Q: What is the target?

A: It is a nonstructural protein from the Microviridae, a family of small bacteriophages. The sequence may cover just one domain.

Q: Here are the sequences, each chain numbered sequentially rather than by an antibody scheme.

Target: MITPMFCVYDITANLFGAPFLATNAPVAIRQFQQELTNEQVSGPMQTHPQDFKLFEVAVFNNEHGRILPHDQPLFLYQGSAKN

Starting antibody Fv: VH: EVQLQQSGPELVKPGASVKMSCKASGYDTFGAQMHWVKQKPGQGLEWIGYINLDRGDTKYNEKFKGKATLTSDKSSSTAYMELSSLTSEDSAVYYCARDNAMDYWGQGTLVTVSA VL: DIVMTQSPATLSVTPGDRVSLSCRASQSVSYYLHWYRQKSHESPRLLIKYAMVLESGIPSRFSGSGSGSDFTLSINSVEPEDVGVYYCQNSKSYPFTFGSGTKLEIK

Co-folded model of the target and the binder:
């Protein structure tokens, strides 16, 4: 099975966070949006969502244990400032 | 506010070259690709290639290798496309567009090649 | 190169109609498929990205479906402002390719 791999990029830190898997890009975008609005936490993603981008960086083949990186990280979504 | 501002229209003679610009503003350009798309009057869209604004690396549609040259100026967040050895087939509107899903487009630069 | 085939070439409708636009790829593009609308004398505008994700600011009457090689853009109630040419685009592999477009007209 081929599963896409995603990272959240912190614009202020100039760093990608730990990679994670999701079913596809639409699911990852929805999960990222939900995390940006998560009222249970008050970390940088919740207080400054505009400083974070979501990328799809690779696909993972679970039959062979291979990570296949994309030629370029694929930009998916950037957070928006809250009111 | 994301904006892609392209340079104005060009009227040029066959055999000449033209260089147009696309200035990006209103977003962080890290990892951003700037794509270039050709549209002849009354026709569809044709992908030319991209340039990565922060690294300067490029990818070209083979059809446009030797015709188009993509460059960038990271400090001004500006991408450039130069078209060489112009013919009437190069008369078109040329768009810049952000990233693989092309979520923002410039207003287009009209190039008219006239004898 | 991946050939993107759109149908129909022209679609004439009455406001309020439900419409569906087809896009077929000559080989699988997975979900790396995007839809644009271009109004007369304007730049294209992204409507749907990654087959099914509605772009911010686009009305909810637009939706996308499909994966692999068969994709559909749906408008559940066409409005007069929806006239224009609709393009699908492959971003799975280089060169990126566009379909030839579907022109949506109001009767």

Where is the site?

A: It spans target strands bearing Phe16, Lys53, Glu56 and Leu74 to Leu76, a helix bearing Ala25, Pro26 and Ile29, and a loop around Gln72. All structures and effects here are computed, and none has experimental confirmation.

Q: The first trial is VL Tyr31Trp/Tyr32Met. Both tyrosines hydrogen-bond to target Glu56; Tyr31 also lies against target Asn24 and Ala25, and Tyr32 against Leu74. Is predicted binding increased, decreased or unchanged?

A: Decreased, so the starting design remains the incumbent. No reliable binding pose emerges. Removing both hydroxyl partners of Glu56 may contribute, but the substitutions cannot be judged separately.

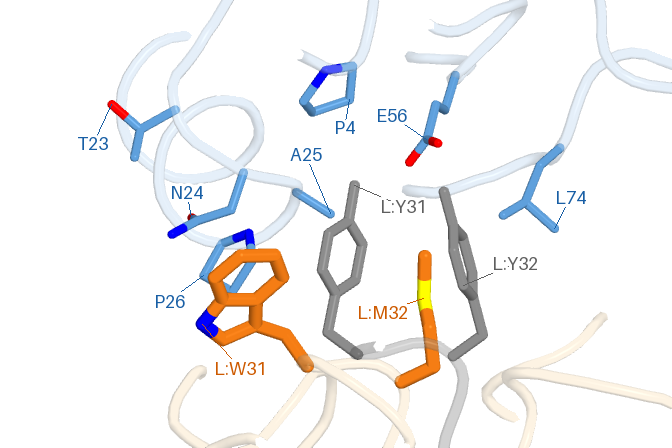
VL Tyr31Trp/Tyr32Met near target Asn24, Ala25, Glu56 and Leu74, with old side chains gray, new ones orange and target residues blue. These views use one predicted model apiece and draw its polar contacts as dashes; the text goes by what most predictions agree on, which may be fewer bonds.

Q: In VH Gly31Leu with VL Met52Thr, the glycine has no steady contact and the methionine rests on target Pro26. Is the binder expected to engage more strongly?

A: Yes, far more strongly, and this becomes the incumbent. VH Leu31 packs against target Phe16, Phe55 and Pro73, while VL Thr52 only grazes Pro26. Leucine probably fills a hydrophobic patch that glycine leaves bare, though neither substitution appears alone.

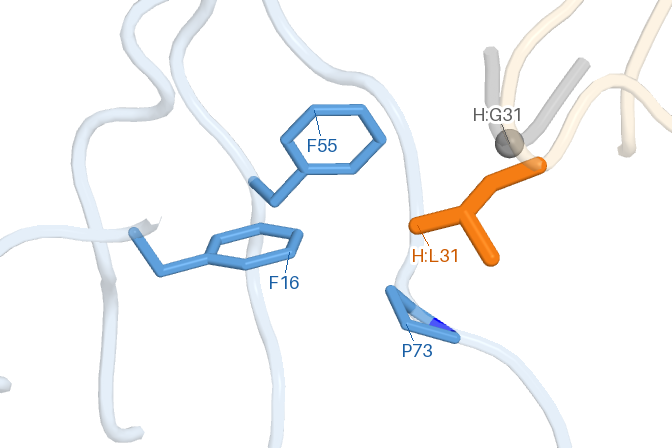
VH Gly31Leu beside target Phe16, Phe55 and Pro73.

Q: Take VH Asp57Asn/Ala101Lys. Asp57 hydrogen-bonds to target Gln72, and Ala101 makes no lasting contact. How would modelled engagement change?

A: It weakens greatly, and the incumbent stays. The complex has no dependable pose. A long, charged lysine may fit poorly near target Phe75 and Leu76, but no contacts confirm that.

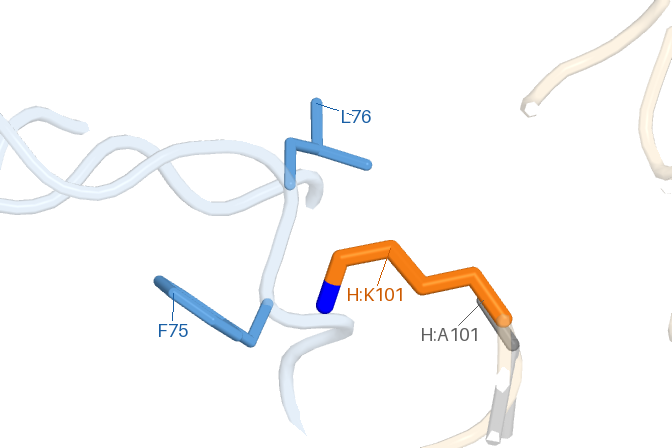
VH Ala101Lys with target Phe75 and Leu76.

Q: VH Asp57Ile with VL Tyr31His replaces that same aspartate and a tyrosine that bonds to target Glu56 and covers Asn24, Ala25 and Pro26. How is the predicted effect on binding classified?

A: Essentially unchanged, so neither is kept. VH Ile57 makes no steady contact, and VL His31 holds Asn24 and Pro26 without the Glu56 bond. Both lost hydrogen bonds seem dispensable here, perhaps helped by new packing between VL Tyr50 and target Ile29.

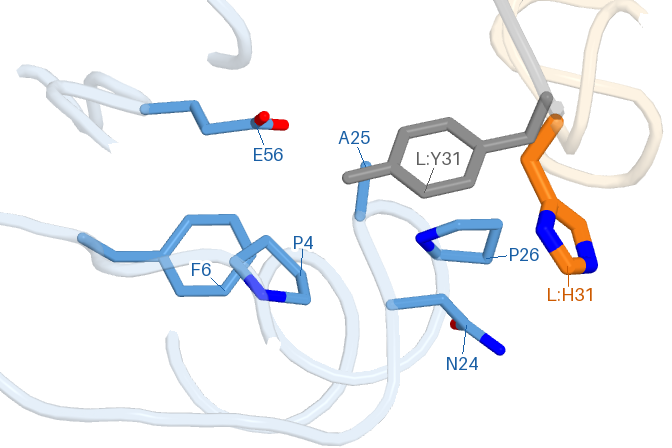
VL Tyr31His among target Asn24, Ala25, Pro26 and Glu56.

Q: In VL Tyr50Gly/Thr52Asp, the tyrosine packs against target Ala25 and Leu76 and bonds to the Phe75 backbone, while the threonine brushes Pro26. Will this give stronger predicted engagement?

A: No, much weaker, and the incumbent holds. The binder has no trustworthy placement. Glycine removes a ring that bridges helix and strand, a likely cause, although aspartate beside nonpolar Pro26 could also hurt.

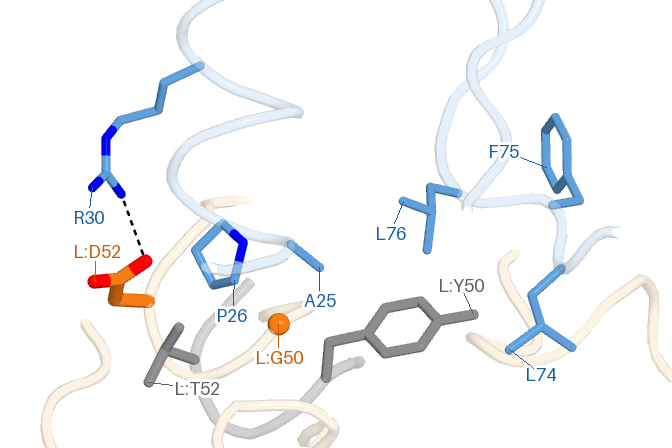
VL Tyr50Gly/Thr52Asp near target Ala25, Pro26, Phe75 and Leu76.

Q: VH Arg55Lys/Asp57Asn changes an arginine that skims target Asp71 and Gln72, and the aspartate bonded to Gln72. What happens to computed engagement?

A: It stays about the same, and neither is adopted. Lys55 has no steady contact, Asn57 just reaches Gln72, and VH Asn52 gains packing there. Both positions look peripheral. Tolerance of Asn57 here also suggests that VH Ala101Lys is the trouble in the earlier pair.

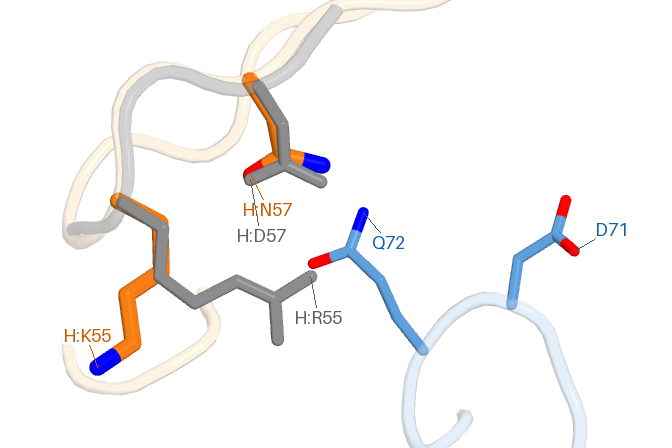
VH Arg55Lys/Asp57Asn beside target Asp71 and Gln72.

Q: In VH Asn52Arg/Arg55Ile, Asn52 hydrogen-bonds to target Gln72, and Arg55 lightly touches that loop. Does predicted binding rise, fall or hold?

A: It rises, and both join the incumbent. Arg52 bonds to Gln72 and packs against it, while Ile55 makes no stable contact. VH Asp57 loses its Gln72 bond, and VH Asn100 gains one to the target Phe75 backbone. Arginine's longer reach plausibly helps, though the credit belongs to the pair.

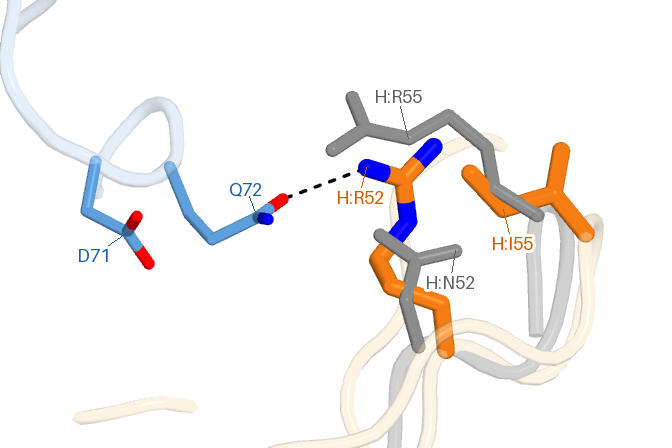
VH Asn52Arg/Arg55Ile next to target Asp71 and Gln72.

Q: VH Gln33Glu with VL Thr52Asn alters two light contacts, the glutamine's with target Gln72 and Pro73 and the threonine's with Pro26. Should the modelled binder engage more strongly?

A: No, less strongly, so the incumbent stands. VL Asn52 packs against Pro26, but VH Glu33 only grazes Gln72, and VH Arg52 loses its packing there. The added negative charge may draw that arginine away or be disfavored near target Asp71.

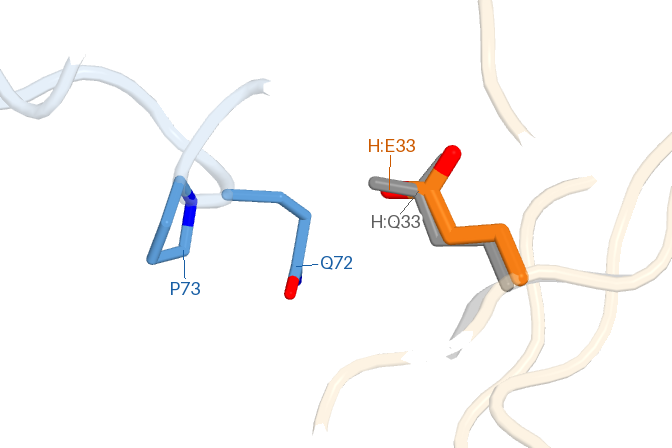
VH Gln33Glu with target Gln72 and Pro73.

Q: Consider VH Asp99Phe with VL Lys49Ile. The aspartate lies against target Phe75, and the framework lysine bonds to the Leu76 backbone. How does predicted engagement respond?

A: It weakens, and both are dropped. VH Phe99 still packs against Phe75, but VL Ile49 cannot make the backbone bond and scarcely meets Leu76. Contacts with target Asp71 and Gln72 also thin out. Added hydrophobicity apparently fails to repay these losses.

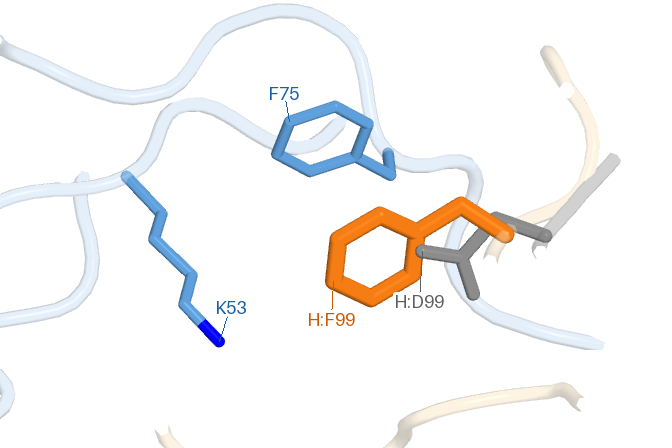
VH Asp99Phe near target Lys53 and Phe75.

Q: In VL Thr52Tyr/Tyr94His, Thr52 brushes target Pro26, while Tyr94 packs against and bonds to target Asp71. Is computed binding increased, decreased or unchanged?

A: Sharply decreased, leaving the incumbent in place. Tyr52 gains a bond to target Asn24 and packs against Pro26, but His94 has no steady contact, and VH Tyr50 loses its own Asp71 bond. Releasing that loop may outweigh the new contacts.

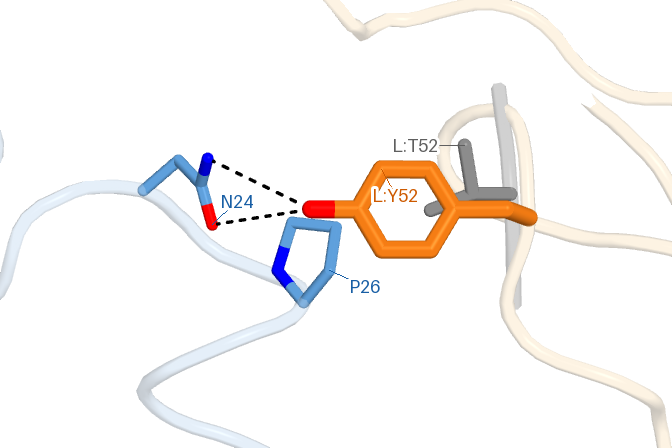
VL Thr52Tyr beside target Asn24 and Pro26.

Q: What about VH Asp28Thr with VL Tyr32Leu? The aspartate touches target Ile11 and holds Lys53 by a salt bridge and a backbone hydrogen bond. The tyrosine bonds to target Glu56 and packs against it and Leu74. Is stronger engagement predicted?

A: No, far weaker, and the incumbent is retained. VH Thr28 only grazes Lys53, as VL Leu32 does Leu74. Losing a charge pair and a broad aromatic face together probably explains the drop.

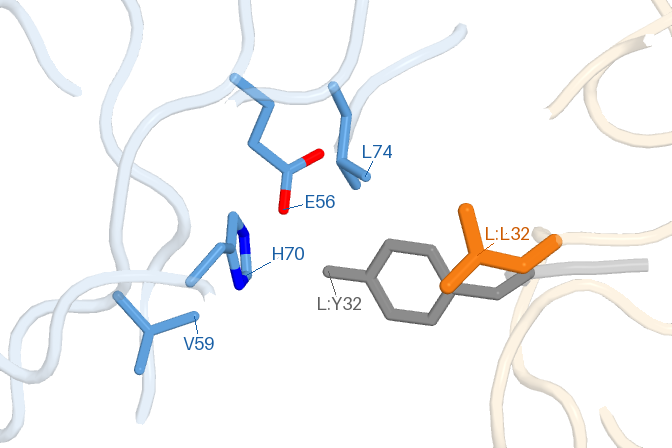
VL Tyr32Leu near target Glu56, Val59, His70 and Leu74.

Q: VH Asn100Asp with VL Lys49Gly replaces an asparagine that packs against target Leu74 and bonds to the Phe75 backbone, and the lysine bonded to the Leu76 backbone. How would expected engagement change?

A: It weakens, so neither carries forward. VH Asp100 keeps only faint contact with Leu74, and VL Gly49 has no steady contact. Neither side chain can donate a hydrogen bond, which this strand's backbone seems to need. That also fits the result with VL Lys49Ile.

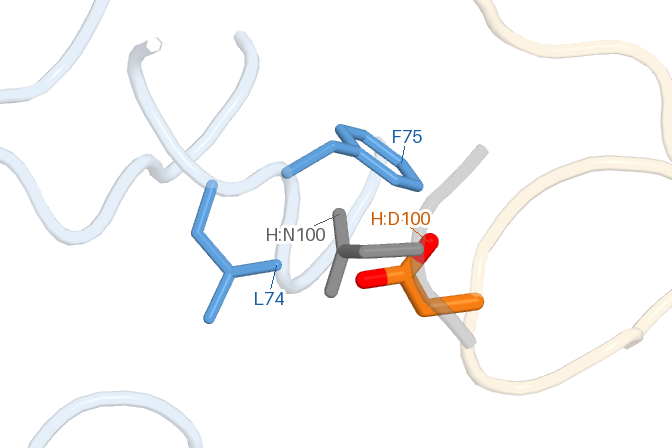
VH Asn100Asp with target Leu74 and Phe75.

Q: In VH Leu31Arg/Tyr50Asp, the leucine sits on target Phe16, Phe55 and Pro73, and the tyrosine bonds to target Asp71 and Gln72. Which way does predicted binding go?

A: It decreases greatly, and the incumbent stays. No pose is reliable. Arginine would put charge on a hydrophobic patch, and aspartate would bring like charges together near Asp71; either could be responsible.

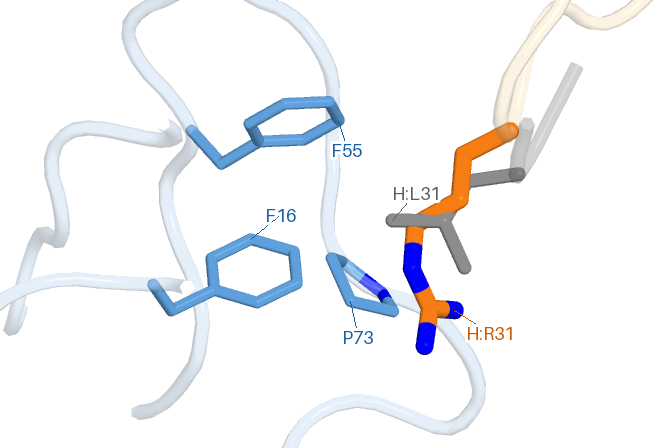
VH Leu31Arg beside target Phe16, Phe55 and Pro73.

Q: Take VH Ala32Ser with VL Tyr32Trp. The alanine has no steady contact, while the tyrosine bonds to target Glu56 and packs against it and Leu74. Will the binder engage more strongly in the prediction?

A: Yes, more strongly, making this the incumbent. VL Trp32 keeps the packing without the hydrogen bond, and VH Ser32 makes no steady contact. VH Gln33 and the VH Leu31 backbone gain bonds to target Gln72, while VH Arg52 loses that bond and VH Tyr50 its Asp71 bond. Given the designs with methionine and leucine, an aromatic face at VL 32 seems to matter more than a hydroxyl, though serine may help by adjusting its loop.

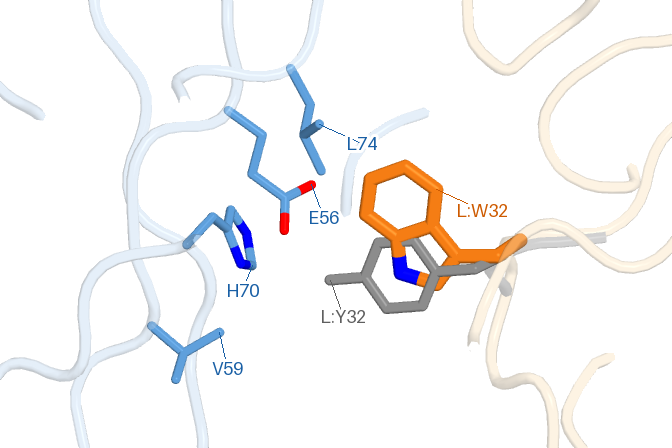
VL Tyr32Trp among target Glu56, Val59, His70 and Leu74.

Q: In VH Phe30Tyr with VL Tyr31Asn, the phenylalanine packs against target Tyr9 and Phe16. The tyrosine covers target Asn24, Ala25 and Pro26 and bonds to Glu56. How would modelled engagement change?

A: It weakens greatly, and both are discarded. The pose shifts: VH Tyr30 keeps both aromatic partners, but VL Asn31 retains only Pro26. Since histidine is tolerated there earlier, losing the ring may matter more than losing the bond, although the added VH hydroxyl could contribute.

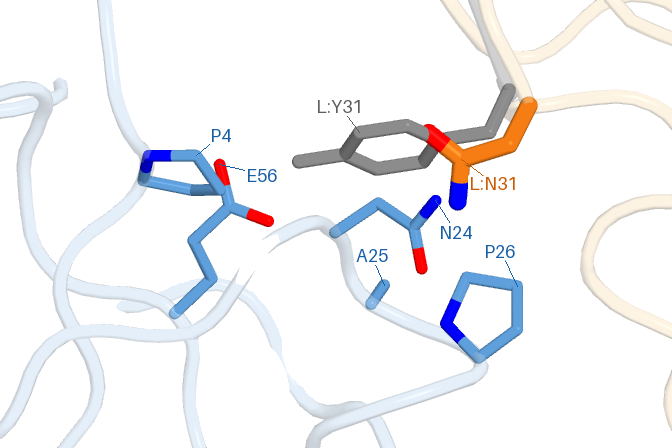
VL Tyr31Asn near target Asn24, Ala25, Pro26 and Glu56.

Q: Which design is best overall?

A: The one carrying VH Gly31Leu/Ala32Ser/Asn52Arg/Arg55Ile and VL Tyr32Trp/Met52Thr. Its predicted binding is far better than the starting design's, with moderate confidence in the interface.

Final sequence: VH: EVQLQQSGPELVKPGASVKMSCKASGYDTFLSQMHWVKQKPGQGLEWIGYIRLDIGDTKYNEKFKGKATLTSDKSSSTAYMELSSLTSEDSAVYYCARDNAMDYWGQGTLVTVSA VL: DIVMTQSPATLSVTPGDRVSLSCRASQSVSYWLHWYRQKSHESPRLLIKYATVLESGIPSRFSGSGSGSDFTLSINSVEPEDVGVYYCQNSKSYPFTFGSGTKLEIK

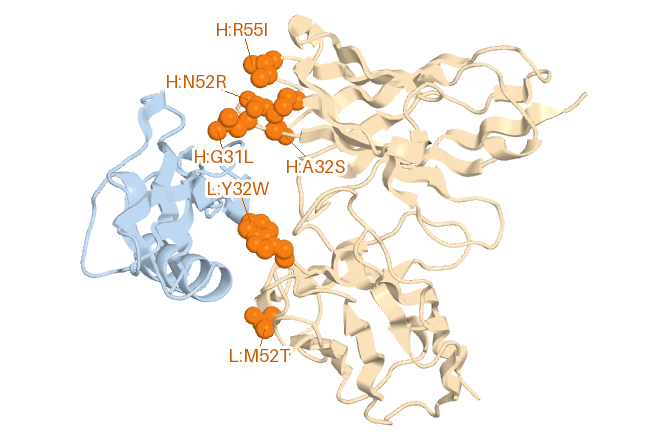
The final complex, with the target pale blue, the binder pale orange and side chains differing from the start as orange spheres.

Q: What does this target want from a binder?

A: With the caution that every substitution comes paired, the predictions favor nonpolar side chains at VH 30 and 31, phenylalanine and leucine, over target Tyr9, Phe16, Phe55 and Pro73. They favor aspartate at VH 28 facing target Lys53, and glutamine at VH 33 and arginine at VH 52 around target Gln72.

They also favor aromatic rings at VL 31, 32 and 50, spanning target Pro26, Glu56, Leu74 and Leu76, with tryptophan at 32. Hydrogen-bond donors, notably VL Lys49 and Tyr50, suit the target backbone at Phe75 and Leu76.

VH 55 and 57 appear tolerant, and extra contact from VL 52 shows no benefit. The predictions disfavor removing those rings or donors, adding acids near target Asp71, and placing positive charge at VH 31 or 101.